# Designing a minibinder against a Daphnia PB1 domain

A phenylalanine on a target loop sits at the centre of this site, where the starting minibinder reaches it from both its strands and its second helix. The target is a PB1 domain-containing protein from Daphnia, and the sequence here may cover only one domain.

Target: MPRPIVVKCHLTTHKDEGIEIRRFHYPFLNIPSVAVLKDYVRTLYTQLKGEKLEFLYLDDDNERVVFSTDDELELAWLEVTESEDPKQQLQLYVCVSSGQHGQ

Starting binder, 91 residues: LSSREEAIVGVKELLKEVDKYPDSAKFKVKIEFLGHVWNMIVSGIKLKYQLESLLYVLENYDDLPVSFSLRVSAIDGNGEIPIREIKYKPQ

Folding the sequences together gives this model.
Amino acid sequence: MPRPIVVKCHLTTHKDEGIEIRRFHYPFLNIPSVAVLKDYVRTLYTQLKGEKLEFLYLDDDNERVVFSTDDELELAWLEVTESEDPKQQLQLYVCVSSGQHGQ
Amino acid sequence: LSSREEAIVGVKELLKEVDKYPDSAKFKVKIEFLGHVWNMIVSGIKLKYQLESLLYVLENYDDLPVSFSLRVSAIDGNGEIPIREIKYKPQ
């Protein structure tokens, strides 16, 4: 029986002092686009609306790997869904890339 | 009923309807989520997996924080037979 993907979302501020962790479910079996995932994150963190976001995920070697394309997201997503560990979550790190400049 | 309770009922009823079809039957599924729209054709078995996953989320977690809609039709020869629409809004 397939289980929905849990995303463990780490919002990192530029000083690491405001690291926030939330978990959320993606309830559909299709893999979301990067745009969908960004919109979901902005729903959880309303202070990020209007911000340019960068994503990283934690890979099997505990390294944070940047991703920005749907193909890169698919690789990260499949690592979780194809894992033999049913408790594995997608560990997502969210950084604000241009923050305070208001364009 | 809350939107969550209505969605749970809707998913359960939809599972019962889909279960009347062979696993190889085809369904058109339209999903709207965060302003994005997907239109897919899926087999009955894949649709059951999707609905079971969605039901698990709705039944076990109070706080899916985003709206969605899910519209399902069965594909019958040249046409489609509407089955159900499920809508969800967070509180």

All structures are computed, and each change in binding comes from how a structure prediction model rates that variant's interface, with nothing measured.

The central phenylalanine is target F28, met at the start by binder I31, F33, Q50 and F68. To one side, the binder's strands and loops lie against a target helix bearing V36, D39, Y40, T43 and L44. To the other, binder helix 2 runs past target L29, P2, P4 and H25. Each round makes its swaps on the parent, the best design so far.

## The binder's loops and their neighbours

Round 1 makes Y49->N and Y61->D, and predicted affinity is about unchanged. On binder helix 2, the smaller N49 still touches target P2. In the following loop, D61 hydrogen-bonds to target H25, where the tyrosine rests against it. Both positions keep their partners, which may explain the even result. The starting design remains the parent.

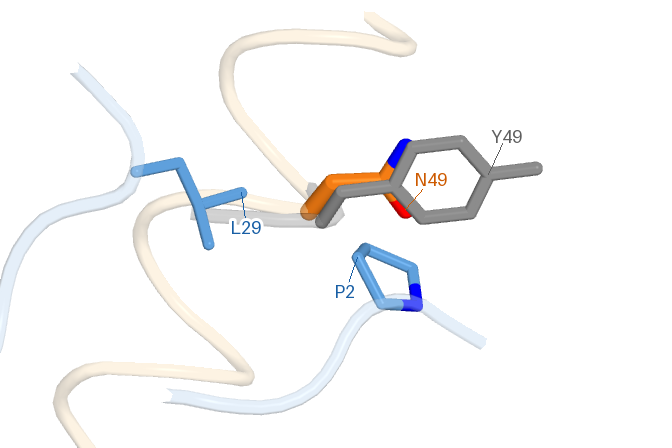
Y49->N near target P2 and L29, with the old side chain in gray, the new one in orange and target residues in blue. Throughout, dashed lines are the polar contacts of just the one model drawn; the text goes by what most predictions agree on, which may be fewer bonds.

With V66->L and F68->I in round 2, predicted affinity decreases. Binder loop residue 66 still meets target Y40 and T43, and residue 68 on strand 3 still meets target F28. Nearby, however, binder L64 loses target P27, and binder P65 loses target Y40 and L44. The new shapes may unseat this loop, and neither is kept.

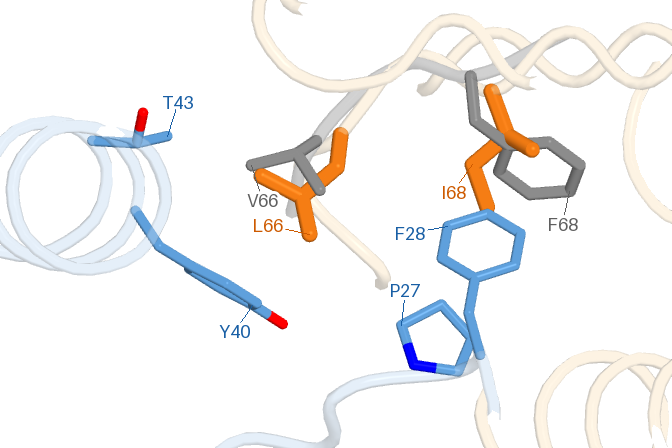
V66->L and F68->I with target P27, F28, Y40 and T43.

Round 3 pairs L34->M with L54->Y, and predicted affinity is far lower. In the parent, loop residue L34 lies against target D39 and Y40, while L54 on helix 2 only grazes target P27. The variant cannot be placed reliably, so its contacts are unknown. A bulky tyrosine could crowd the target loop, but that is conjecture.

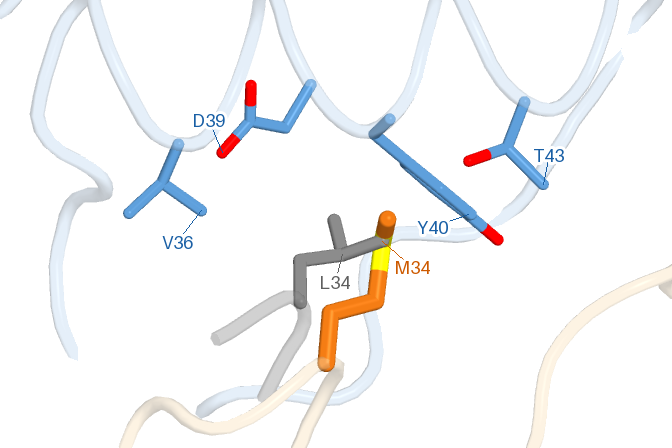
L34->M with target V36, D39, Y40 and T43.

## Around the target's central loop

Round 4 tries F33->H and L54->K, and predicted affinity decreases sharply. The parent's F33, on strand 1, nestles among target Y26, F28, V36 and Y40. No dependable bound arrangement emerges for the variant. A polar ring in that hydrophobic cluster and a charge near target P27 are both plausible costs, and the parent stands.

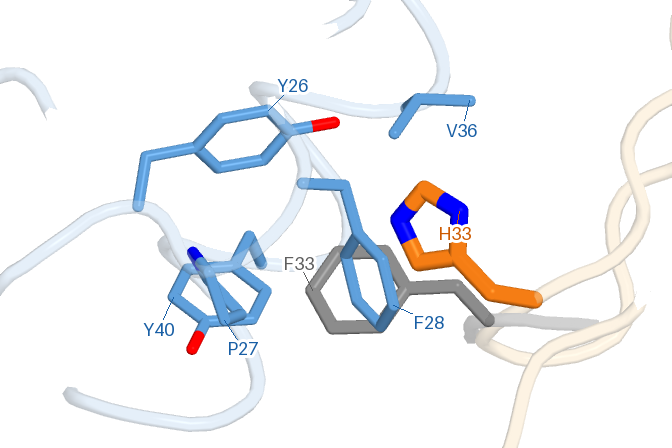
F33->H among target Y26, P27, F28, V36 and Y40.

Q50->E and L54->V follow in round 5, and predicted affinity increases. Binder V54 engages target F28, whereas the leucine only skims target P27. E50 keeps the glutamine's hydrogen bond to the target L29 backbone, but gives up the bond to target P27 and the contact with F28. Binder W38 shifts from target V36 to F28 and N30, hydrogen-bonding to the latter. A smaller hydrophobic residue at 54 may let the target loop settle more snugly, though neither swap is tested alone. Both carry forward into the new parent.

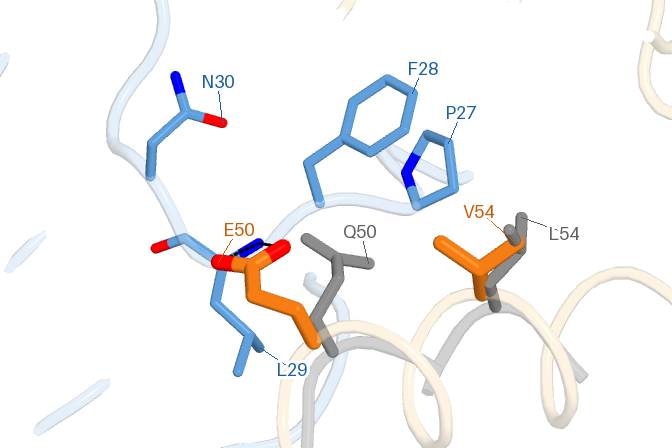
Q50->E and L54->V beside target P27, F28, L29 and N30.

Round 6 introduces F33->Y and Y61->E, giving lower predicted affinity. Binder Y33 touches target P27 but loses Y40, while E61 retains the tyrosine's contact and hydrogen bond with target H25. Binder P65 also loses target L44. The added hydroxyl at 33 may push the ring off its hydrophobic seat, and the pair is dropped.

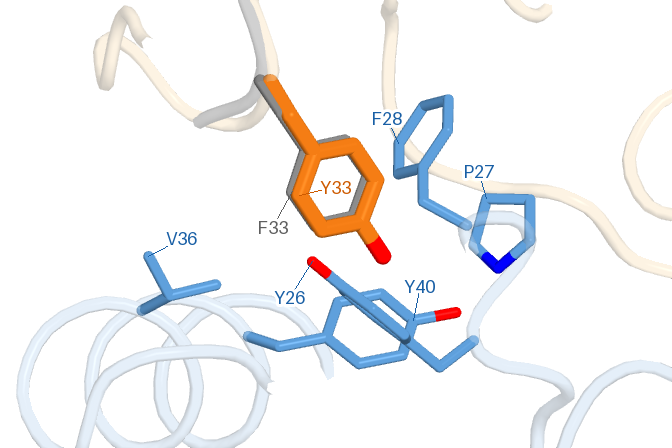
F33->Y among target Y26, P27, F28, V36 and Y40.

## The target's N-terminus and the flanks of the site

In round 7, Y49->N and L64->F make predicted affinity higher. Binder residue 49 moves from target M1 to P2. In the binder loop, L64 only brushes target H25 and Y40, but F64 lies against both P27 and Y40. Binder Y61 also gains a hydrogen bond to the target H25 backbone, and binder L70 reaches target F28. An aromatic ring suits proline and tyrosine surfaces, so F64 is the likelier contributor, although its effect is not isolated. This variant becomes the parent.

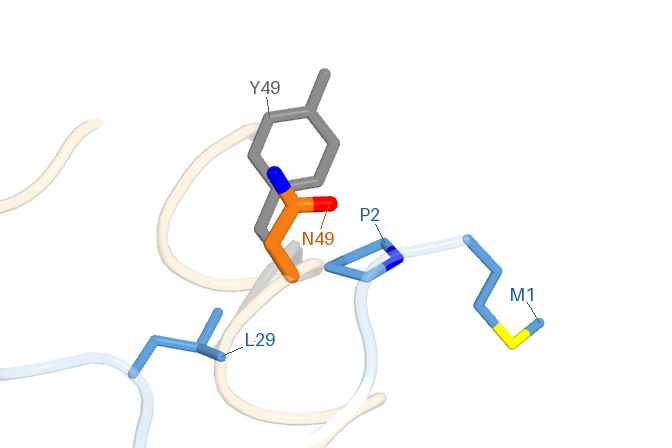
Y49->N near target M1, P2 and L29.

Round 8 makes W38->V and N49->M, and predicted affinity holds about level. On binder strand 2, valine hardly reaches target N30, giving up the tryptophan's hydrogen bond there and its contact with target F28. M49 meets target P2 just as asparagine does. The contacts do not explain why losing the large ring costs so little. The parent is retained.

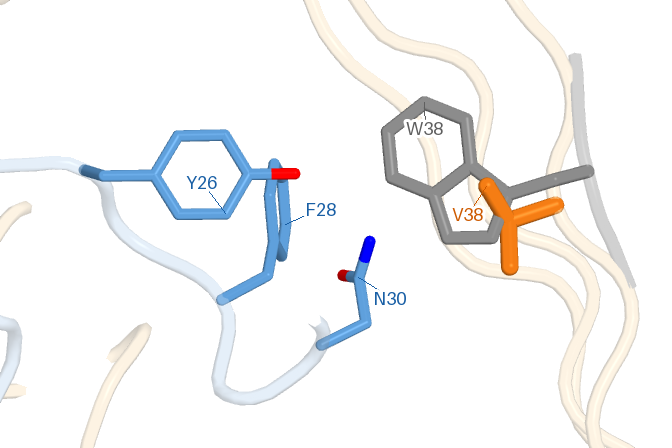
W38->V with target Y26, F28 and N30.

After L34->K and E52->L in round 9, predicted affinity is much lower. Binder K34 stays beside target D39 and hydrogen-bonds to T43, but loses the leucine's contact with target Y40. On helix 2, L52 touches target P2, which the glutamate scarcely reaches. The new polar bond may be a poor exchange for hydrophobic cover on Y40, though removing the charge at 52 could also matter.

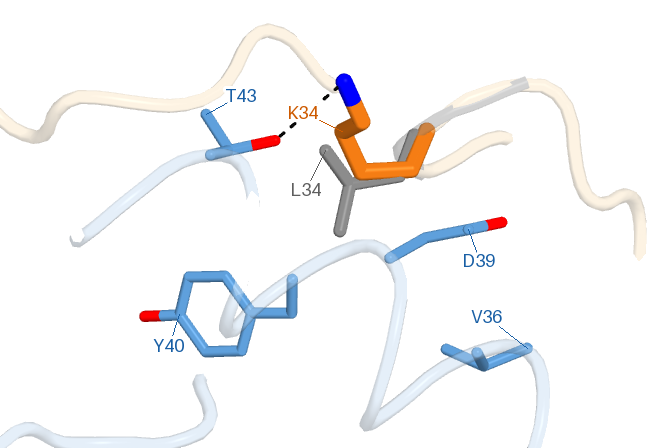
L34->K with target V36, D39, Y40 and T43.

Round 10 combines W38->R with E50->Q and leaves predicted affinity much the same. R38 trades the tryptophan's contacts for a hydrogen bond to the backbone of target I31, while binder M40 picks up target N30. Q50 keeps the contact with target F28 and the bond to the L29 backbone. Position 38 again looks tolerant, and the charge at 50 seems dispensable. Neither swap is carried forward.

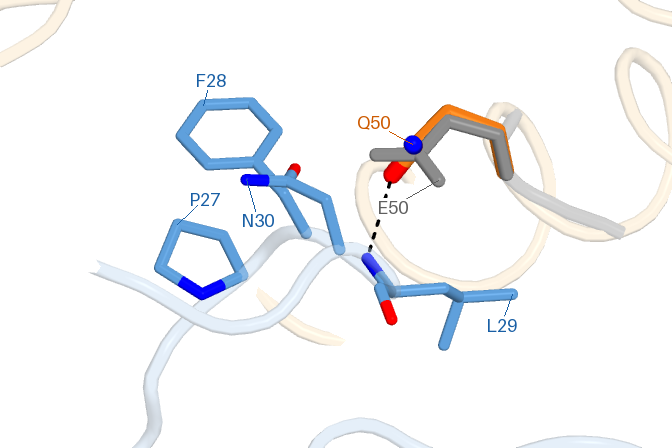
E50->Q beside target P27, F28, L29 and N30.

## The face of binder helix 2

Round 11 brings N49->Y and S53->N, and predicted affinity decreases. Binder residue 49 touches target P2 either way. The parent's S53 hydrogen-bonds to the target P27 backbone; asparagine loses that bond, keeps target L29 and extends to R3 and P4. Serine's short reach may be what suits this spot beside the target backbone.

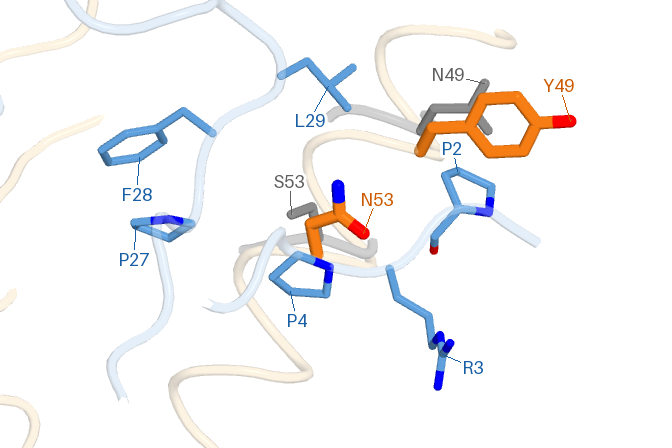
S53->N and N49->Y with target P2, R3, P4, P27, F28 and L29.

With E50->K and S53->T, round 12 sees a large decrease in predicted affinity. Both new side chains touch target L29, but the parent's hydrogen bonds from these positions to the target L29 and P27 backbone are gone. Target F28 also loses binder residues 38, 50 and 70. Threonine retains a hydroxyl, yet its extra methyl may spoil the geometry, and the charge reversal at 50 may add to the disruption.

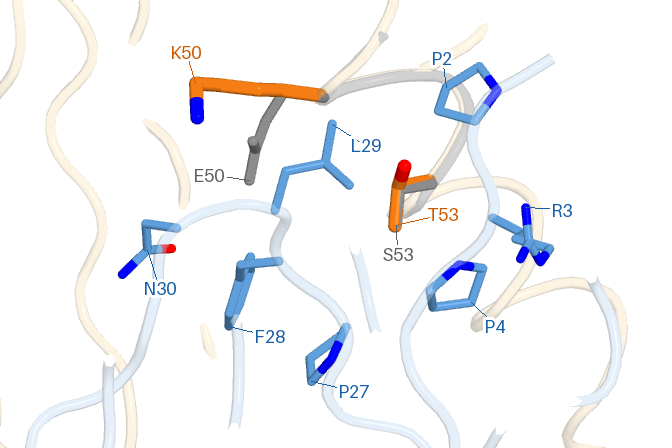
S53->T and E50->K with target P2 to P4 and P27 to N30.

Round 13 tests F33->Y with V57->R, and predicted affinity is far lower. In the parent, F33 fills the cluster around target F28 and Y40, while V57 sits among target P4, H25 and P27. The variant's placement is too uncertain to read contacts from. Tyrosine at 33 may be unfavorable, as round 6 suggests, and a long, charged arginine probably fits the valine's niche poorly.

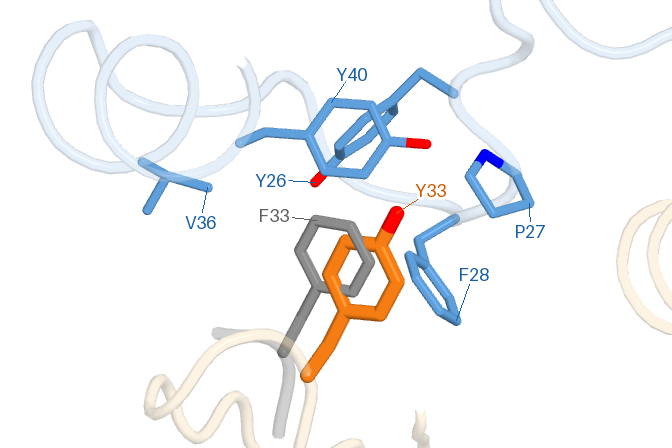
F33->Y with target Y26, P27, F28, V36 and Y40.

## Along the target helix

L34->M and H36->F in round 14 lower predicted affinity. Binder M34 keeps the leucine's partners, target D39 and Y40. On strand 2, F36 retains target V36 but loses A35 and the histidine's hydrogen bond to D39, which a phenyl ring cannot make. Binder W38 also loses its bond to target N30. Leaving the aspartate without that polar partner is a plausible cost.

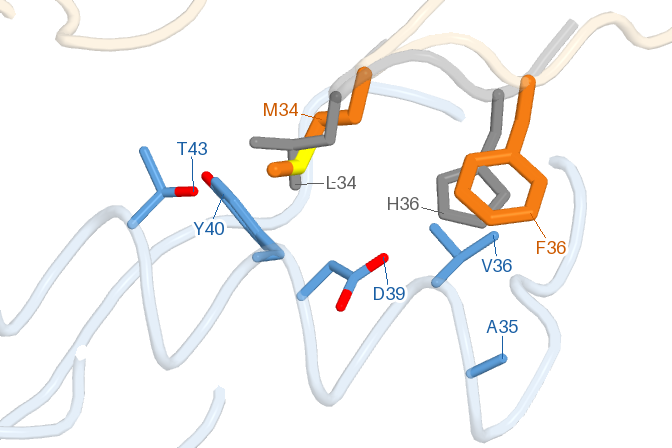
L34->M and H36->F with target A35, V36, D39, Y40 and T43.

Round 15 makes H36->M and L70->F, and predicted affinity again decreases. M36 likewise keeps only target V36, while residue 70 on binder strand 3 touches target F28 before and after. Binder W38 lets go of target F28 and its bond to N30. The pattern shared with round 14 points toward a role for binder H36, though each round includes another swap.

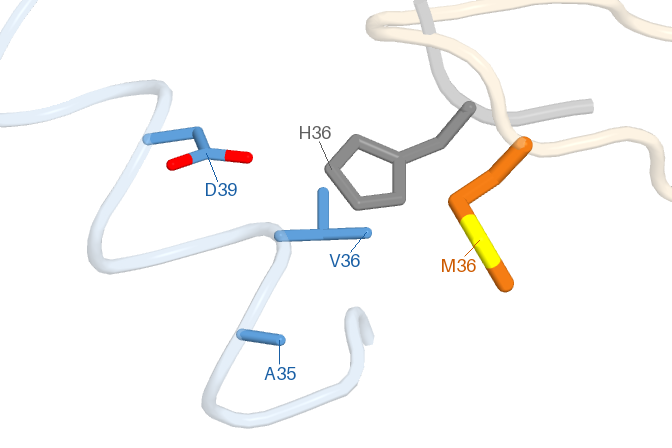
H36->M with target A35, V36 and D39.

In round 16 the swaps are L34->Y and E50->L, and predicted affinity decreases steeply. Like the earlier lysine, Y34 hydrogen-bonds to target T43 and abandons Y40. L50 stays against target F28 and L29, but its side chain cannot bond to the backbone. Either loss could contribute, and the round 7 design remains the parent.

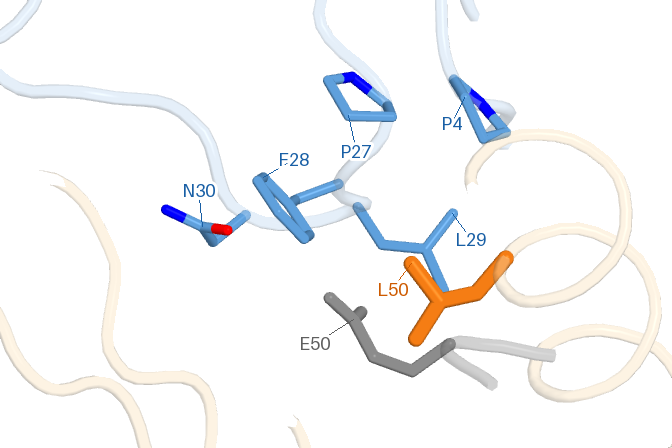
E50->L with target P4, P27, F28, L29 and N30.

## The target strand at H25

Round 17 tries V57->Y and Y61->F, with much lower predicted affinity. Y57 keeps the valine's contacts with target P4, H25 and P27 and adds a hydrogen bond to the P4 backbone. F61 still touches target H25 but, lacking a hydroxyl, bonds to neither its side chain nor its backbone. Binder F33 loses target P27 and binder N49 loses target P2, so bulk at 57 may also displace the wider interface.

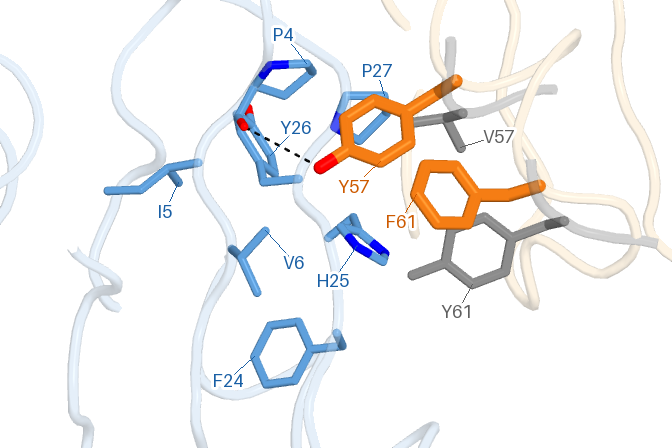
V57->Y and Y61->F with target P4 to V6 and F24 to P27.

With Y56->F and F64->L in round 18, predicted affinity is lower. On binder helix 2, F56 keeps target P4 but loses R3 and H25. L64 gives up the ring's hold on target P27 and Y40, and binder Y61 loses its hydrogen bonds to target H25. This mirrors round 7 and suggests that F64 helps seat the loop, though the missing hydroxyl at 56 may share the cost.

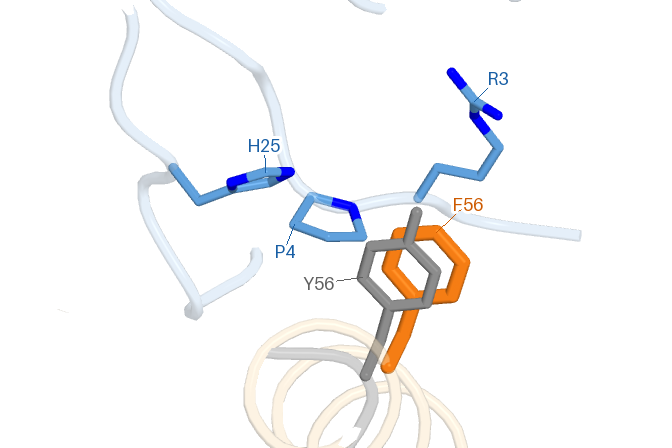
Y56->F with target R3, P4 and H25.

## The whole interface

The best design overall comes from round 7. It carries Y49->N, Q50->E, L54->V and L64->F, with a confidently modelled interface and higher predicted affinity than the start.

Final binder: LSSREEAIVGVKELLKEVDKYPDSAKFKVKIEFLGHVWNMIVSGIKLKNELESVLYVLENYDDFPVSFSLRVSAIDGNGEIPIREIKYKPQ

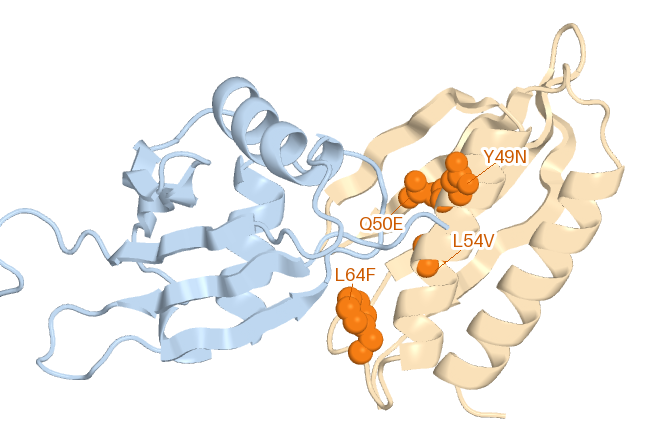
The final complex, with the target in pale blue, the binder in pale orange and side chains that differ from the start as orange spheres.

Because every round pairs its swaps, preferences at single positions are inferences. The predictions favor a hydrophobic surround for target F28, built from binder I31, F33, F68, L70 and a compact V54. They also favor covering target Y40 with phenylalanine at binder 33, leucine at 34 and an aromatic ring at 64 that reaches target P27 as well.

Around that core, they favor specific polar partners: binder H36 for target D39, glutamate or glutamine at 50 for the target L29 backbone, serine at 53 for the target P27 backbone, and a hydrogen-bonding residue such as tyrosine at 61 for target H25. Binder positions 38 and 49 appear to allow the most variety.

The predictions weigh against polar rings at binder 33, replacing leucine at 34, bulky or charged residues at 54 and 57, enlarging serine at 53, and purely hydrophobic side chains at 36, 50 and 61.